# Mutating a minibinder against a DUF952 domain-containing protein

The surface covered by this binder consisted of short helical stretches and neighbouring loops, with exposed hydrophobic and aromatic side chains among charged ones. It belongs to a DUF952 domain-containing protein from Acidimicrobiales.

Target sequence: MALDELRPDALYHLASSAEWAEHQAAGEIAPPSLGLEGFVHCSYGRQVAGTVEKHFAGATDLLVLELDPSALGDVALVEEDSYGSGQAFPHAYGPIPVAAVVASVRVR

Starting binder, 82 residues: QSADEAEIREIARRTRRFFRRVRAGEVSERELEEYAEPALEELEELAPRNRRARRLRRYLEYRFDYLFEAFRRRRRRRRFYP

In the starting model, the binder's first helix lay against target L36, E37 and Y83. Its third helix ran from target E19 and P32, past E37 and H41, to H55 and the loop around Y83. Each mutant was made from the best design so far, called the template, and compared with it. Every structure and outcome here was computed, and no binding was measured.

## 1. F68R

Binder F68, in the third helix, had no persistent contact with the target. Arginine was predicted to be tolerated there, and the template stayed. R68 made no lasting contact either, which probably explains why such a large change in chemistry mattered so little.

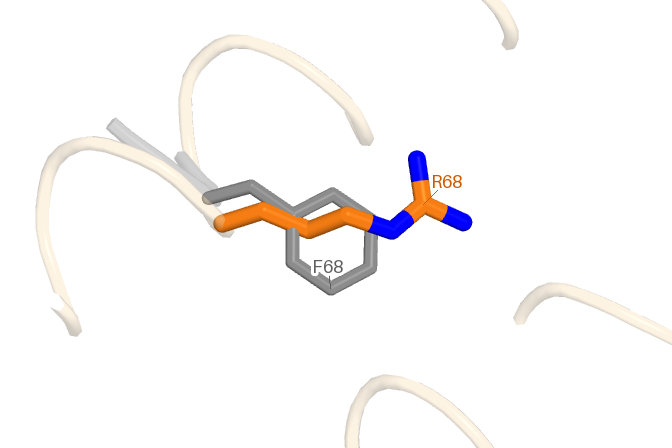
F68R, with no target residue near enough to draw; close-ups show the old side chain in gray, the new in orange and target residues in blue. The close-ups each come from a single predicted structure, whose polar contacts are dashed; the text follows the consensus of the predictions, so the two can differ.

## 2. Y66Q

Binder Y66, in the third helix, rested against target H55 and hydrogen-bonded to S85. The glutamine mutant scored above the template and replaced it. Q66 lay against target Y83 instead, while binder T15 reached target L36 and binder R51 formed a salt bridge with target E22. A slimmer, neutral side chain may have let the helices settle more favorably.

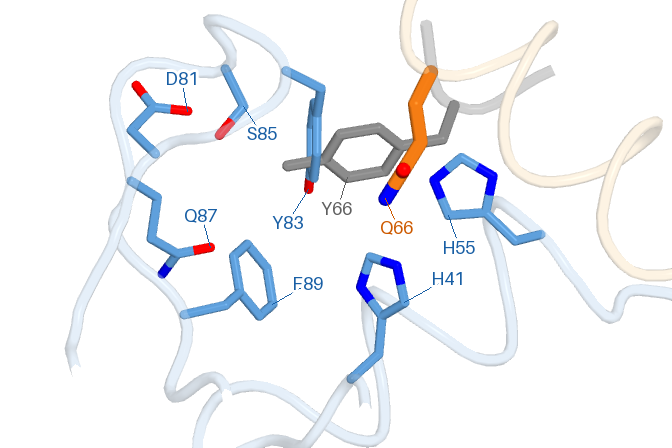
Y66Q, with target H41, H55, Y83 and S85 among the residues drawn.

## 3. R23V

Binder R23, in the first helix, only grazed target L36 and E37. Valine was predicted to be severely damaging and was discarded. The mutant could not be placed reliably on the target. Such light contacts do not explain this, although valine's poor fit to helices or the lost charge near E37 might.

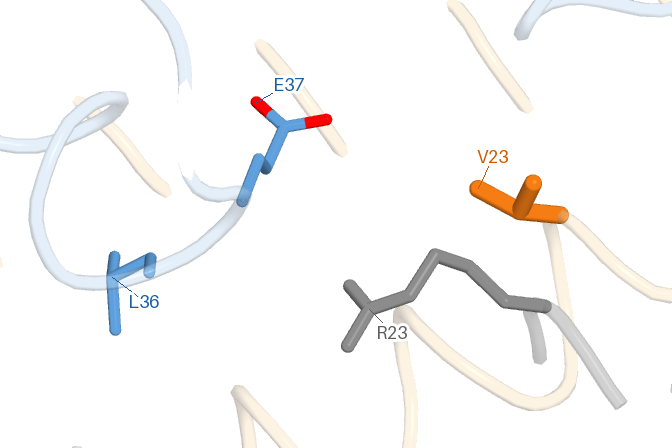
R23V beside target L36 and E37.

## 4. R73N

Late in the third helix, binder R73 hydrogen-bonded to the backbone of target G84 and S85. Asparagine was predicted to be advantageous and joined Q66 in the template. N73 merely brushed S85, so new contacts do not account for the gain. Shedding a long, positively charged side chain may have been worth more than its hydrogen bonds.

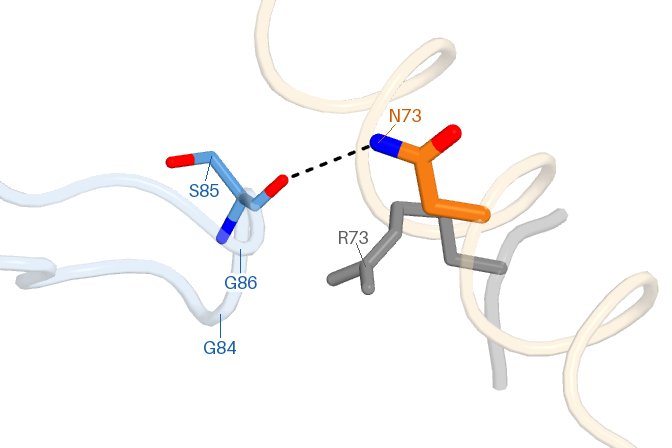
R73N beside target G84, S85 and G86.

## 5. R63K

Binder R63, midway along the third helix, touched target H41 and formed a salt bridge with E37. The lysine mutant ranked level with the template, which was retained. K63 preserved the bridge and touched target Y83 in place of H41, while binder Y59 lost its hydrogen bond to H41. Keeping the charge apparently sufficed in this setting.

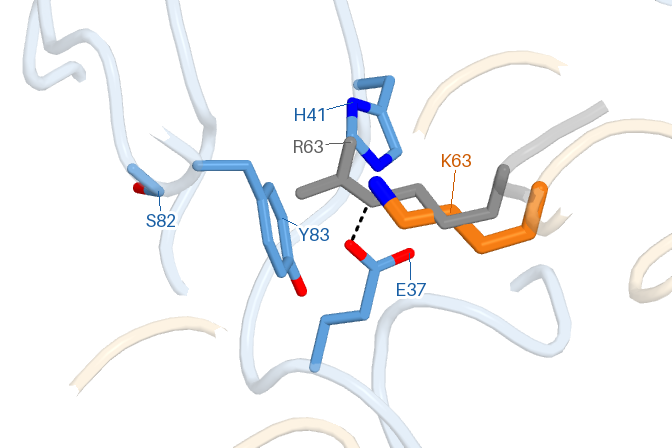
R63K with target E37, H41, S82 and Y83.

## 6. L60Y

Binder L60, in the third helix, had only a glancing contact with target L36. With tyrosine here, the design scored far below the template and was dropped. No dependable binding arrangement emerged. The larger ring may have crowded L36 or disturbed the packing of the binder's own helices.

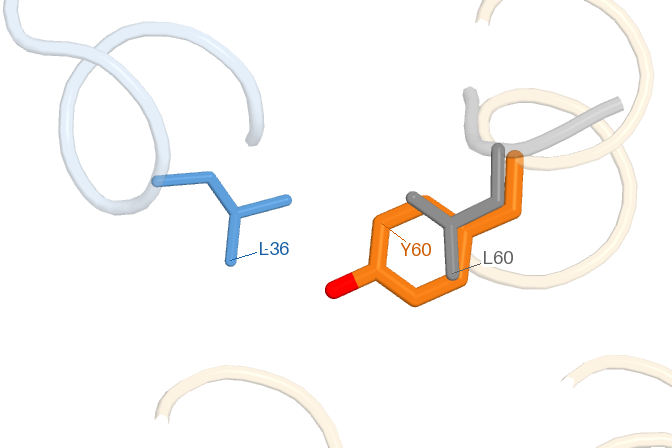
L60Y overlaid on the template's pose, near target L36.

## 7. Y59F

Binder Y59, in the third helix, nestled against target P32, S33, L36 and H41 and hydrogen-bonded to E37 and H41. Removing its hydroxyl was predicted to be very harmful, so tyrosine stayed. F59 still met P32, S33 and L36, but lost both hydrogen bonds and the H41 contact. The hydroxyl probably anchored the ring to the polar side of this site.

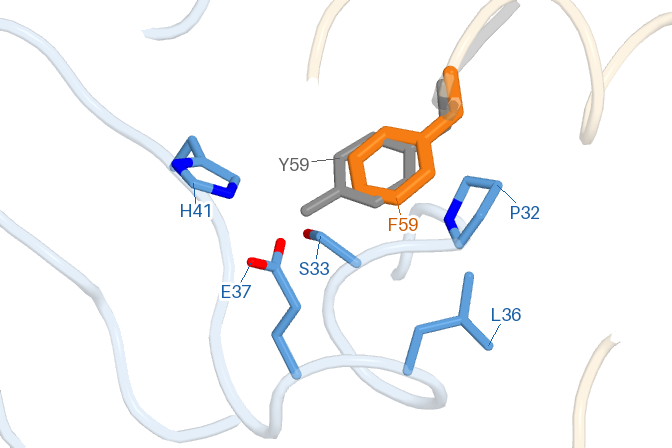
Y59F among target P32, S33, L36, E37 and H41.

## 8. Y62L

One helical turn further on, binder Y62 lay against target H41, H55 and F56. Leucine was predicted to be harmless but brought no gain, leaving the template unchanged. L62 kept H55 and F56 without reaching H41. Since tyrosine had shown no hydrogen bond to the target, a smaller hydrophobic group could plausibly do much of its work.

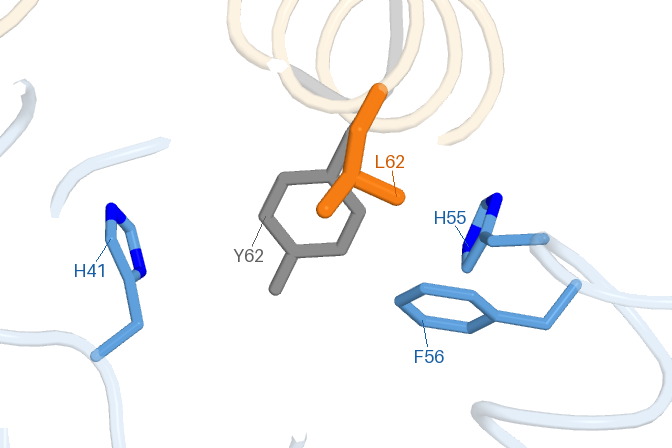
Y62L facing target H41, H55 and F56.

## 9. L67K

Binder L67, in the third helix, leaned on the ring of target Y83. The lysine mutant ranked far lower and was set aside. Its position on the target was uncertain. A charged group was probably a poor substitute for a hydrophobic one against this aromatic surface.

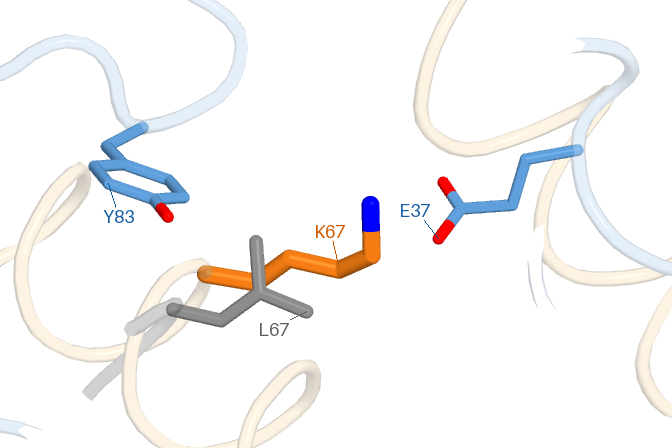
L67K near target E37 and Y83.

## 10. Y62F

Binder Y62 still sat against target H41, H55 and F56. Phenylalanine was predicted to be highly advantageous, and this mutant became the template. F62 kept all three contacts, and binder E69 gained one with target Y83. The likely benefit was keeping a ring while removing a hydroxyl that is costly to bury unpaired. Leucine had also removed the hydroxyl, but had given up H41.

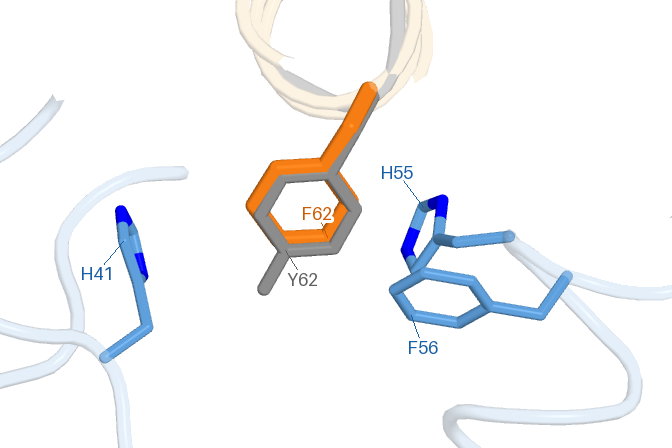
Y62F facing target H41, H55 and F56.

## 11. R63K

In the template carrying F62, binder R63 lay against target E37 and formed a salt bridge with it. This time lysine scored far below the template and was rejected. K63 again kept the bridge and reached target Y83, but binder R16, R55 and L56 lost their contacts with target G35, E19 and L36, respectively. The fit around F62 may have depended more on arginine's shape, so the earlier tolerance did not carry over.

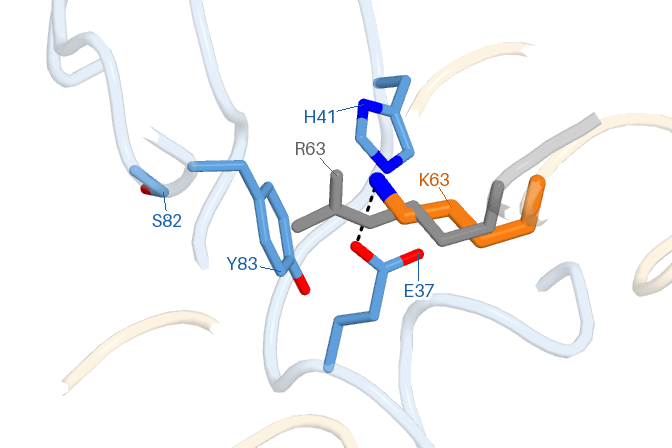
R63K with target E37, H41, S82 and Y83.

## 12. A70L

Binder A70, in the third helix, sat against target Y83. Leucine was predicted to be harmful, and alanine remained. L70 touched both Y83 and S85, but binder R51 and R58 lost their salt bridges to target E22 and E19. Extra bulk at one end of the helix may have levered the other end away.

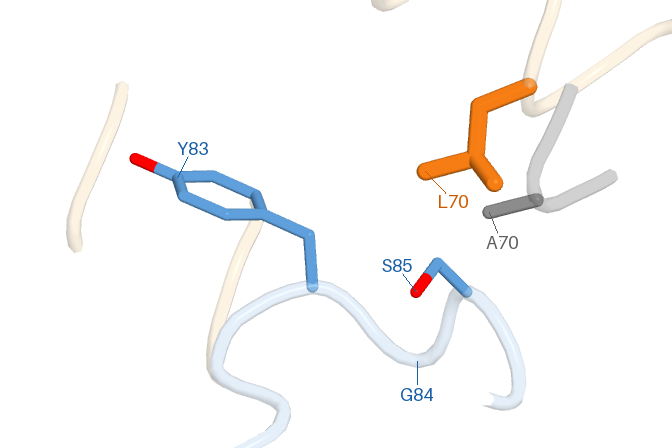
A70L beside target Y83, G84 and S85.

## 13. Q66D

Binder Q66 now touched both target H55 and Y83. The aspartate mutant ranked much lower and was not kept. D66 exchanged those contacts for a salt bridge with target K54, and the binder shifted on the surface. A short, charged side chain seemed less suited to lying between two rings than neutral glutamine.

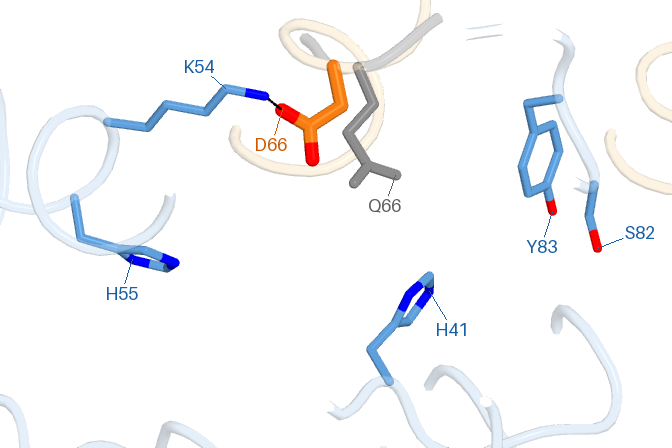
Q66D with target H41, K54, H55, S82 and Y83.

## 14. Y59L

Binder Y59 still contacted target P32, S33, L36 and H41, with hydrogen bonds to E37 and H41. Leucine was predicted to be severely damaging and went no further. The model gave no trustworthy placement of the binder, probably because leucine supplied neither the broad ring nor the hydroxyl.

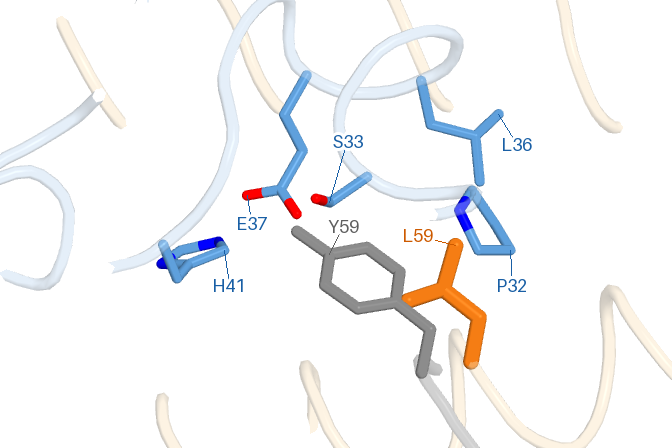
Y59L among target P32, S33, L36, E37 and H41.

## 15. N73L

Binder N73 skimmed target G84 and S85. The leucine mutant scored on a par with the template, so asparagine was kept. L73 rested against S85 without evident benefit. Two quite different neutral residues served equally well, suggesting that the earlier gain came from removing arginine.

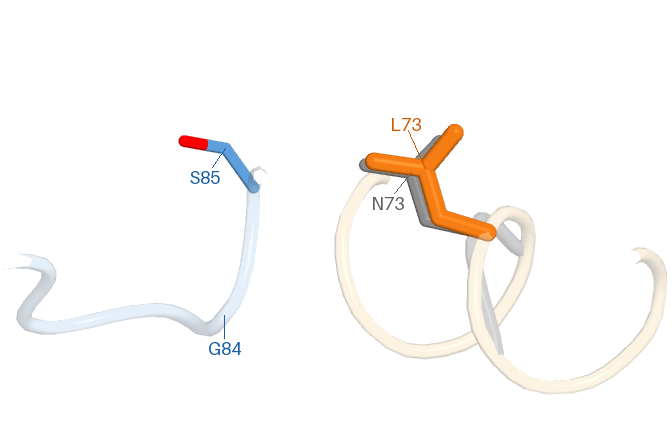
N73L beside target G84 and S85.

## 16. E69I

Binder E69, in the third helix, formed a salt bridge with target K54 and touched Y83. Isoleucine was predicted to be very harmful, and the template stood. I69 lost both interactions and only brushed target H55. This position appeared to need glutamate's charge and reach.

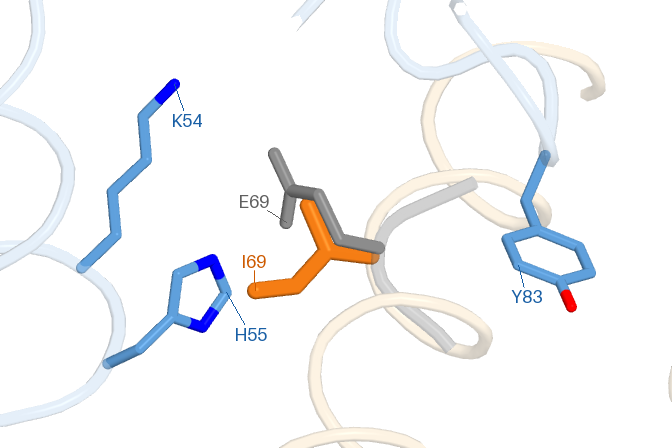
E69I near target K54, H55 and Y83.

## 17. Y59F

With F62 beside it, binder Y59 held the same contacts, from target P32 to H41, including hydrogen bonds to E37 and H41. Phenylalanine ranked lower and was again passed over, though the penalty was milder. F59 kept all the ring contacts this time, including H41, but neither hydrogen bond. That pointed to the hydroxyl itself as a likely contributor.

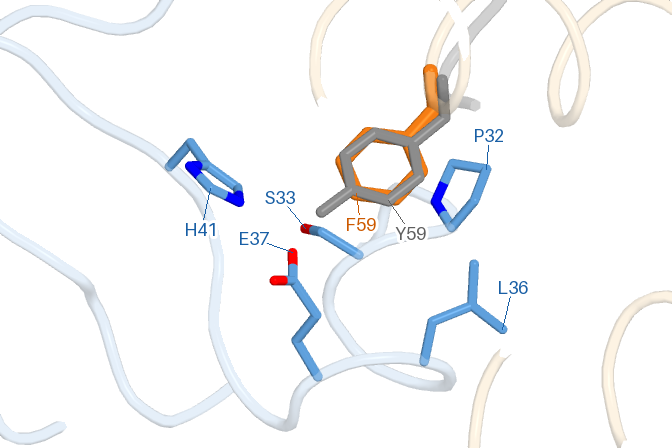
Y59F among target P32, S33, L36, E37 and H41.

## 18. R55V

Early in the third helix, binder R55 lay against target E19 and formed a salt bridge with E22. The valine mutant scored below the template and was not adopted. V55 touched target P32 instead, a small hydrophobic contact that apparently could not replace a positive charge beside two glutamates.

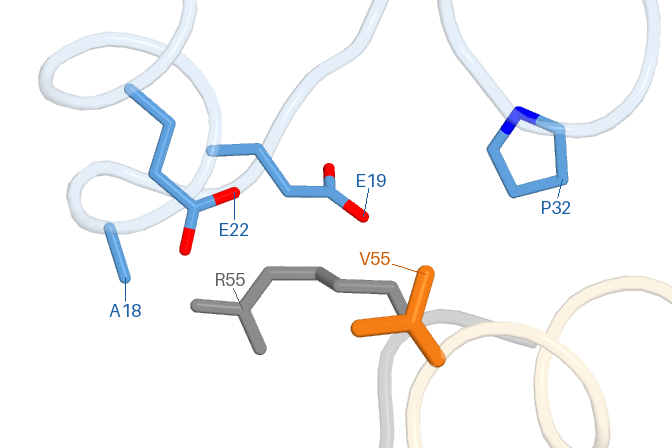
R55V with target A18, E19, E22 and P32.

## The best design

The best design was the mutant from trial 10, carrying Y62F, Y66Q and R73N. It ranked far higher than the start, and its interface was predicted with confidence.

Final sequence: QSADEAEIREIARRTRRFFRRVRAGEVSERELEEYAEPALEELEELAPRNRRARRLRRYLEFRFDQLFEAFRNRRRRRRFYP

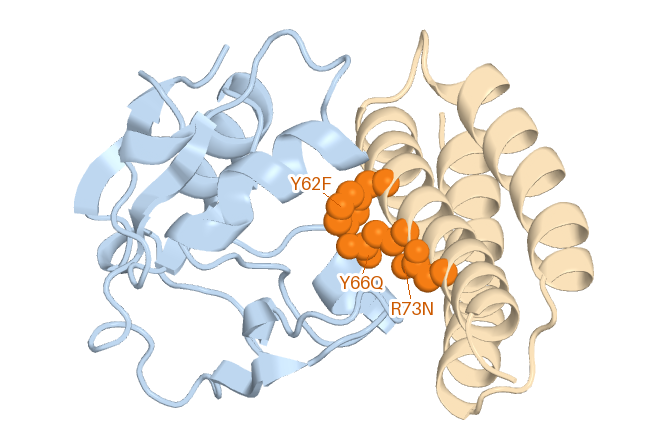
The final complex, with the target in pale blue, the binder in pale orange and the side chains that differ from the start as orange spheres.

## What this target wants from a binder

The predictions favored a third helix with two distinct aromatic residues at its centre. Binder position 59 needed tyrosine, with its ring against target P32, S33 and L36 and hydrogen bonds to E37 and H41. Position 62 did best with phenylalanine against target H41, H55 and F56. From the first helix, binder T15, R16 and F19 also covered target L36, though they were never mutated.

Complementary charges surrounded this core in the model. Binder R51, R55 and R58 faced target E19 and E22, binder R63 paired with target E37, and binder E69 with target K54. Toward the target's Y83 loop, the predictions favored glutamine at binder position 66, leucine at 67, a small residue at 70 and a neutral one at 73.

They argued against extra bulk at binder positions 60 and 70, aspartate at 66, lysine at 67, and replacing the charged residues at 23, 55 or 69 with branched hydrophobic ones. Lysine at 63 was also best avoided once F62 was present, a reminder to recheck a tolerated mutation whenever the template changes.